Substitutions in a minibinder against the bacterial UPF0145 protein C8N24_6173

The target was C8N24_6173, a bacterial protein of the UPF0145 family. The site comprised a largely hydrophobic face of its beta sheet, with an acidic patch, and one side of an adjoining helix.

Target sequence: MTHDVELPITTALELPGYVVRENLGVTFGLVVRSMGFNRNFVAGWKSLRQGEVTEFTDLLEDARRHAVDRLVANAKLLGATGIVAMRFDSSEMGNQLTEVVAYGTAVVVERADA

Starting design, a 63-residue minibinder: NNPALKTKMKDLAPEMKQVVSDLLQEKVDAGLISVEGAKRAARGSTFGDFLKRFREAVKEQLQ

Predicted starting complex, target first:
Amino acid sequence: MTHDVELPITTALELPGYVVRENLGVTFGLVVRSMGFNRNFVAGWKSLRQGEVTEFTDLLEDARRHAVDRLVANAKLLGATGIVAMRFDSSEMGNQLTEVVAYGTAVVVERADA
Amino acid sequence: NNPALKTKMKDLAPEMKQVVSDLLQEKVDAGLISVEGAKRAARGSTFGDFLKRFREAVKEQLQ
């Protein structure tokens, strides 16, 4: 029953070991984050006191993880059992915001017989 | 359910259409995009077009 937690995702057009039975269409997860709040208040402040910038890295990785989590949640709502052609994209919008999107094709897959 | 925010994306998974409408409404409510910007984004015919329009709408609101 753990298959629901570990939905296979690939940047390739096919999932190794699986056969695509149904193409459900494009699905995505999108996050918009403030560079001002995340960089100037939290991570910048800690960098001055601690001499490290690991909070910036954690915040960026959290945005990407959140985008993937949204993609996966949306794919599961469609009945997908896999995601192919997964890609990340991001855009800076003005000097304050960054958008991170994870998208791909939601599919129903079955294991290929050995 | 706001019909003005119904997406025209042709390559989108069908149930993602409601997800897009809800996303656009949420960003309007948060003041990130205007209602008119959200309408333009909803008119995108592909996912790439939607993203471009969404990003432009955010930039307009920041100016």

All structures and binding effects described here were predicted by computation, and none was measured experimentally. Each step modified the current lead, initially the starting design.

The first step, L51K, replaced a leucine in binder helix 3 that rested on target V101. Applied to the current lead, it was predicted to disfavor binding. The variant could not be placed reliably on the target, but a charged lysine was probably a poor partner for the nonpolar valine.

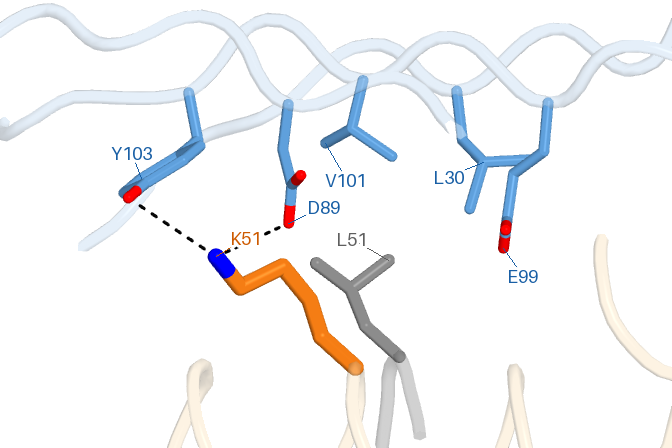
L51K near target V101 and Y103, with the old side chain gray, the new one orange and target residues blue. The close-ups each come from a single predicted structure, whose polar contacts are dashed; the text counts only contacts that most of the models share.

R55Y replaced a helix 3 arginine that formed salt bridges with target D89 and E99 and lay against S91 and M93. Engineered into the current lead, it greatly loosened predicted binding. No dependable pose emerged. Tyrosine carries no positive charge, so loss of the salt bridges was the likely cause.

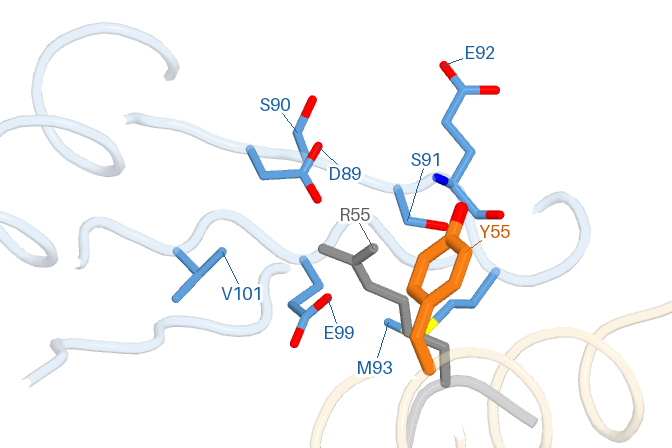
R55Y overlaid on the earlier pose, with target D89, S91, M93 and E99.

E15M/R55Y/L62M combined that tyrosine with changes at binder E15, which touched target L78 from helix 1, and binder L62, which touched target M93 and L97 from helix 3. In comparison to the current lead, this binder showed a large loss of computed affinity. Its placement was uncertain. R55Y alone could account for the loss, leaving the effects of the methionines unknown.

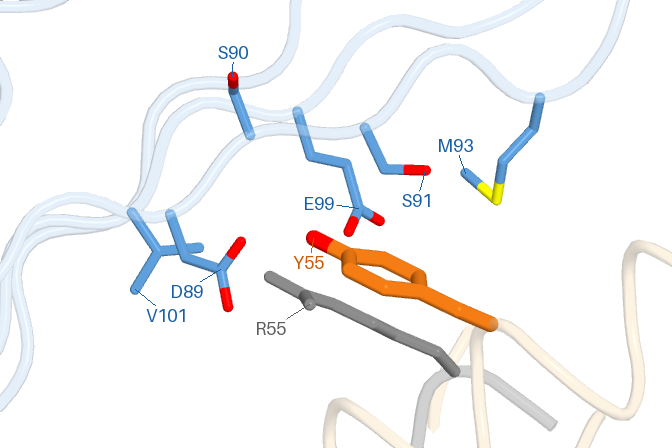
R55Y from the combined substitution, with target D89, M93 and E99.

V58W changed a helix 3 valine in contact with target M93. Relative to the current lead, it made the modelled interaction much weaker. New contacts could not be assigned, though the bulky indole may not have fitted the space that valine occupied.

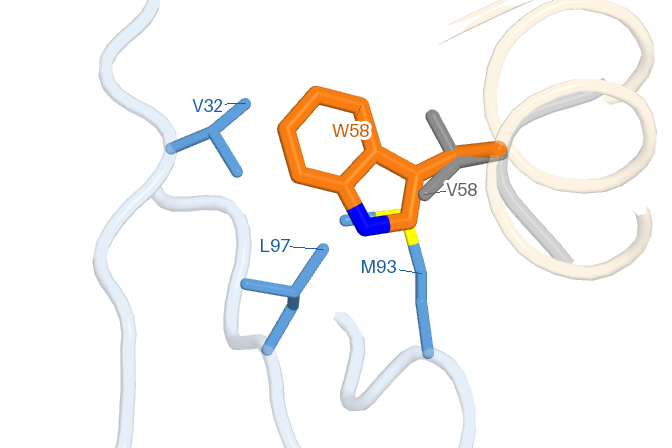
V58W overlaid on the earlier pose, with target V32, M93 and L97.

V20M/R55P/L62F altered the helix 1 valine on target F28, the salt-bridging arginine and the leucine on target M93 and L97. With these substitutions, the binder was predicted to bind far less tightly, and it had no well-defined pose. Proline removed the charge and probably distorted helix 3, although its effect was not isolated.

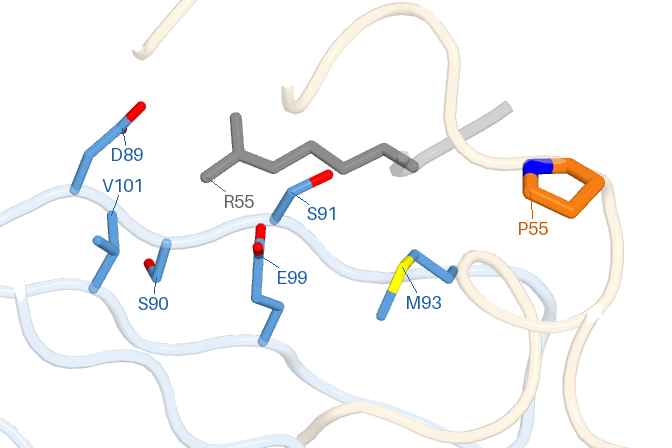
R55P overlaid on the earlier pose, with target D89, S91 and E99.

F47E replaced a helix 3 phenylalanine seated among target V26, F28, V101 and Y103. Applied to the current lead, it strongly disfavored modelled binding. The complex was left unresolved, but burying a carboxylate in this hydrophobic patch would be expected to cost much of its hydration with little return.

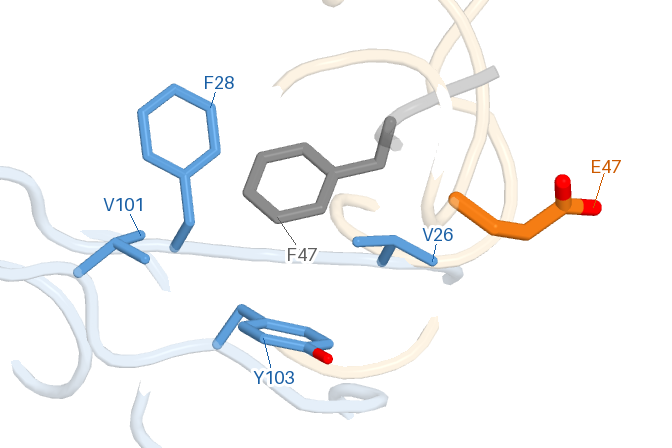
F47E overlaid on the earlier pose, with target V26, F28, V101 and Y103.

L12Q/E15T/F50Y changed a loop leucine on target F28, the glutamate on target L78 and a helix 3 phenylalanine that only grazed target F28. Introduced into the current lead, the set sharply loosened predicted binding. No trustworthy contacts were obtained. Added polar groups around target F28 may have been responsible, but the substitutions could not be separated.

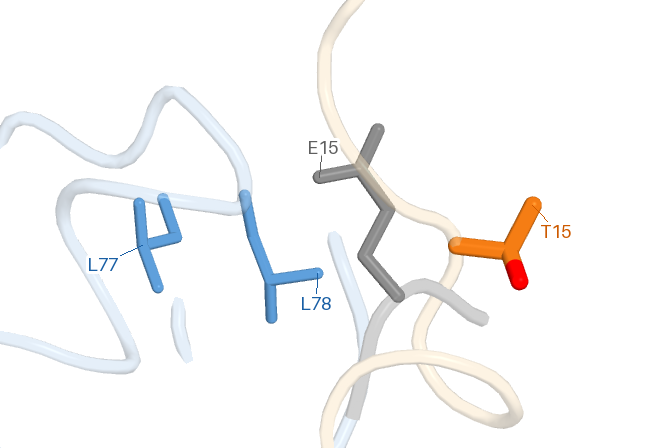
E15T beside target L77 and L78.

A13G removed the methyl group of a loop alanine that touched target G25 and L78 and made a backbone hydrogen bond to target V26. Compared with the current lead, the variant showed a large loss of predicted affinity and no settled binding mode. Glycine can make the same backbone bond, so lost packing or a more flexible loop seemed the likelier cause.

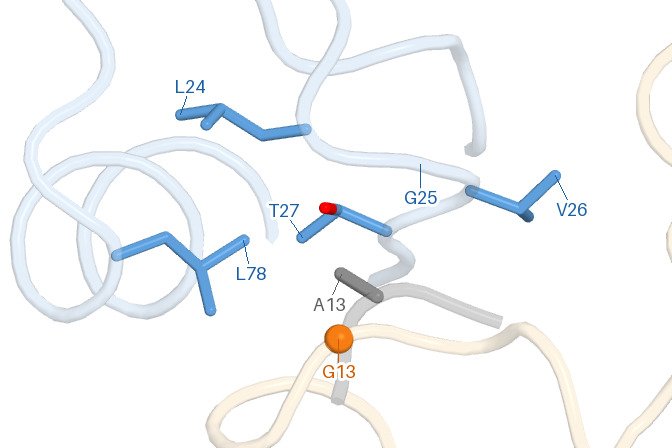
A13G overlaid on the earlier pose, with target G25, V26 and L78.

A4E/L12M/A30S, again made on the starting design, changed the loop leucine on target F28 together with binder A4 in the loop and A30 in helix 1, neither in persistent contact with the target. Relative to the current lead, it made the predicted interaction much stronger, and all three substitutions were carried forward. Binder M12 lay on target V26, while E4 and S30 formed no lasting contacts. Binder A13 lost its contact with target G25 and its hydrogen bond to V26. The flexible, still hydrophobic methionine may have let the loop settle differently, but the contacts did not clearly explain the gain or assign it to one substitution.

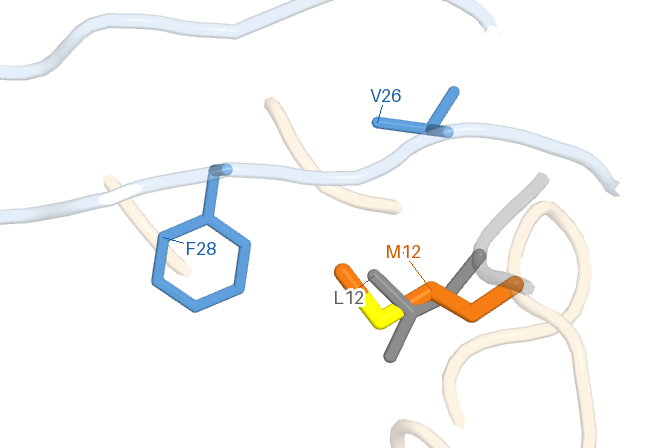
L12M with target V26 and F28.

M16L/F47V/F50L altered three binder residues that touched target F28 in the new lead. M16, in helix 1, also reached target T27, N74 and L78, and F47 reached target V26 and Y103. With this set, the binder was expected to bind much less tightly. Its position could not be established, but the shorter side chains probably left gaps around target F28.

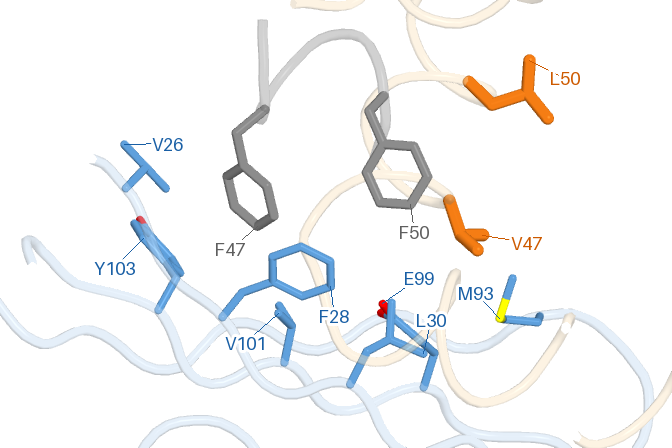
F47V and F50L overlaid on the earlier pose, with target V26, F28 and Y103.

L32S/F47W/F50M changed the same two phenylalanines and a binder loop leucine that contacted target V32. Applied to the current lead, it was computed to disfavor binding strongly. No reliable complex resulted. Serine may have given up hydrophobic contact and tryptophan may have crowded the sheet, though neither was tested alone.

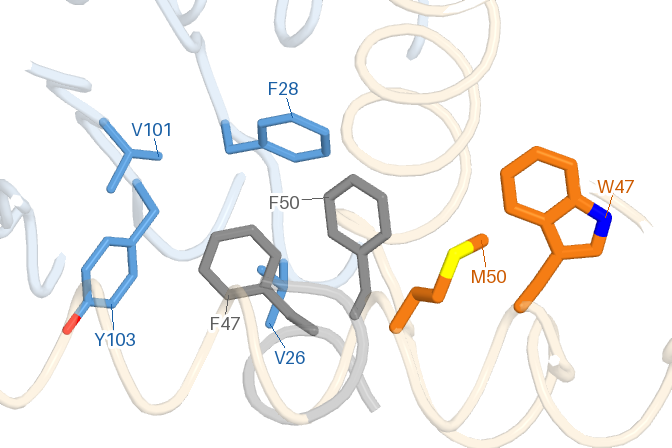
F47W and F50M overlaid on the earlier pose, with target V26, F28, V101 and Y103.

N2P replaced an asparagine in the binder's N-terminal loop that had no consistent contact with the target. Engineered into the current lead, it greatly tightened predicted binding and was retained. P2 rested on target Y103, and binder E4 now lay against target V26 and Y103 and hydrogen-bonded to T105. Proline restricts the backbone and packs well on aromatic rings, so it plausibly held the terminus against the sheet.

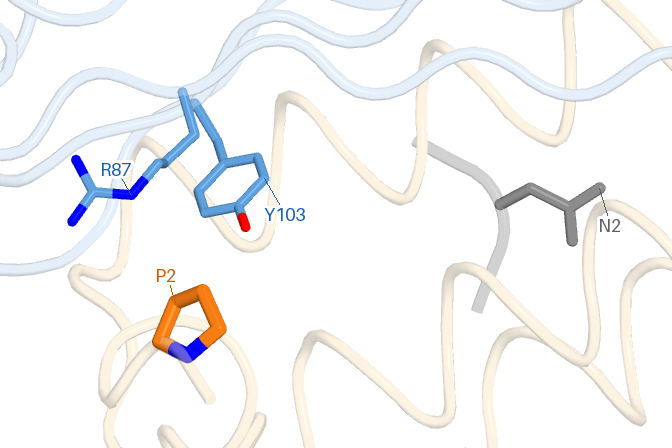
N2P with target R87 and Y103, the previous binder overlaid on the new pose.

F47I/F54V/L62N changed helix 3 residues that touched, respectively, target V26, F28 and Y103, target L30 and V32, and target M93 and L97. In comparison to the current lead, this binder showed a large loss of modelled affinity. Its pose was indeterminate. Removing two rings and making the leucine polar probably eroded packing along the helix.

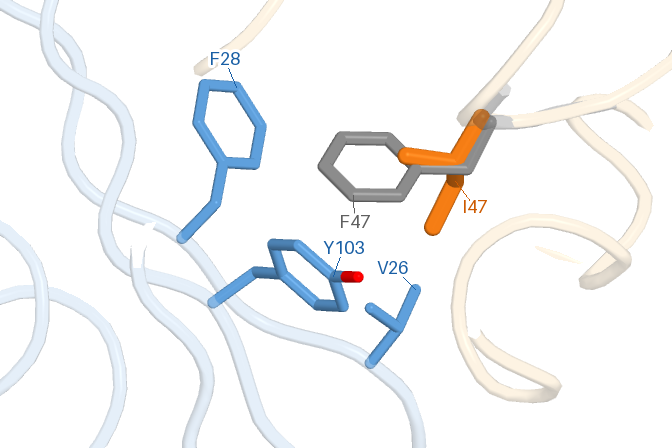
F47I overlaid on the earlier pose, with target V26, F28 and Y103.

L62F alone replaced the leucine on target M93 and L97. Relative to the current lead, it made the predicted interaction neither appreciably stronger nor weaker, and it was not kept. F62 contacted target N95 and L97, suggesting room for a larger hydrophobic group at the helix end. It was therefore unlikely to have driven the earlier V20M/R55P/L62F result.

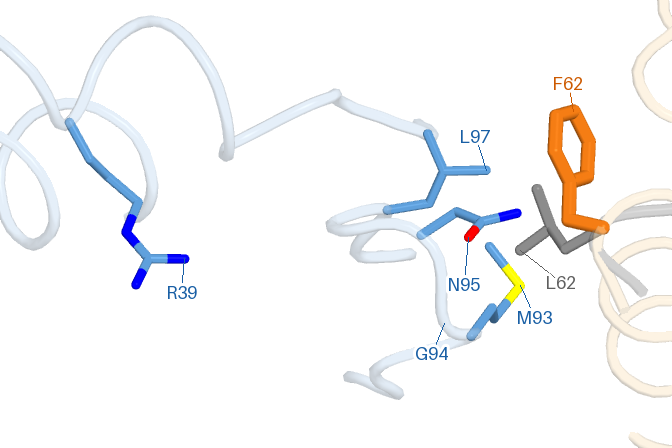
L62F with target M93, N95 and L97.

F47G removed the side chain that covered target V26, F28 and Y103. With it, the binder was predicted to bind far less tightly, and no clear docking arrangement was found. Glycine probably left a cavity and may have destabilized the helix. Together with F47E, this suggested that the phenyl ring itself mattered.

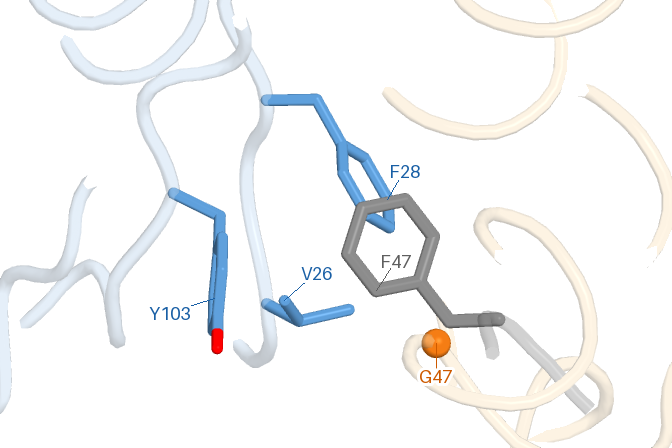
F47G with target V26, F28 and Y103.

E4Q/V20E/F54L changed the glutamate hydrogen-bonded to target T105, the valine on target F28 and the phenylalanine on target L30 and V32. Applied to the current lead, it heavily disfavored computed binding. The new contacts remained uncertain. A charge beside target F28 and reduced packing at binder position 54 were both plausible causes.

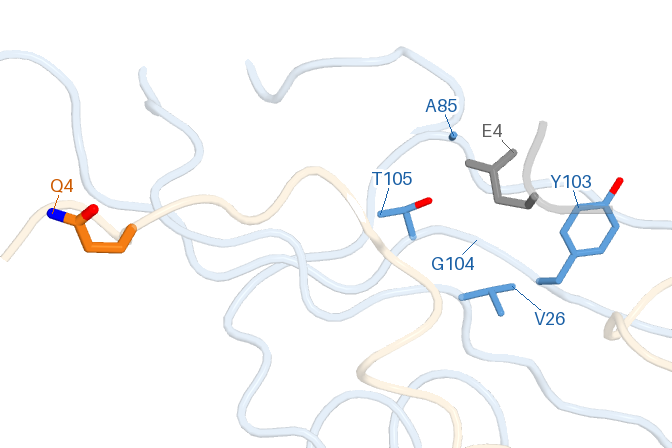
E4Q overlaid on the earlier pose, with target V26, Y103 and T105.

E15F/V20A/K59Q altered binder residues touching target L78, F28 and M93, respectively. Engineered into the current lead, it greatly loosened predicted binding. F15 spread across target N74, L77 and L78, while A20 and Q59 kept their predecessors' partners. Binder D11 gained packing and a backbone hydrogen bond with target V26, and binder M12 reached target F28, but binder E4 lost its hold on target V26, Y103 and T105. The loop thus resembled that of the starting design. This shift, or thinner packing by alanine, may have outweighed the added contacts.

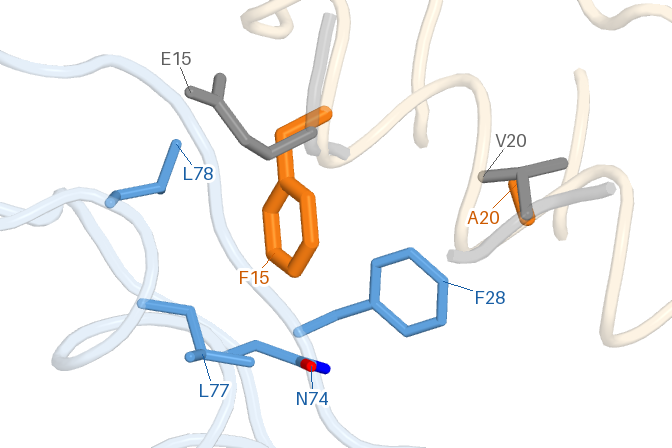
E15F and V20A with target F28, N74, L77 and L78.

The best design overall carried N2P/A4E/L12M/A30S. It was predicted to bind far better than the starting design, and its interface was modelled with confidence.

Final sequence: NPPELKTKMKDMAPEMKQVVSDLLQEKVDSGLISVEGAKRAARGSTFGDFLKRFREAVKEQLQ

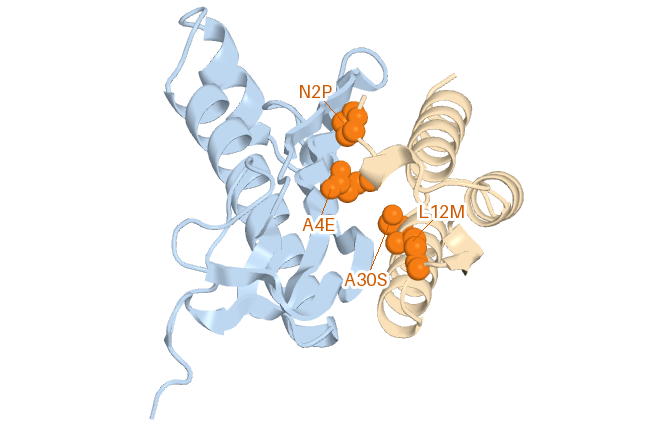
The final complex, with the target pale blue, the binder pale orange and side chains that differ from the start as orange spheres.

Overall, the predictions favored a binder that covered the target's sheet with closely fitting hydrophobic groups and met its acidic patch with a positive charge. Single substitutions supported phenylalanine at binder position 47 over target V26, F28 and Y103, arginine at 55 against target D89 and E99, leucine at 51, a compact valine at 58 and alanine over glycine at 13. Combined substitutions suggested, less directly, keeping binder M16, V20, L32, F50 and F54 nonpolar and similar in size, while position 62 accepted leucine or phenylalanine. In the N-terminal loop, the predictions favored proline at 2 on target Y103, in a design that also placed E4 by target T105 and M12 on target V26. They argued against charges on the hydrophobic face, loss of the ring at 47 or the arginine at 55, and a bulky side chain at 58.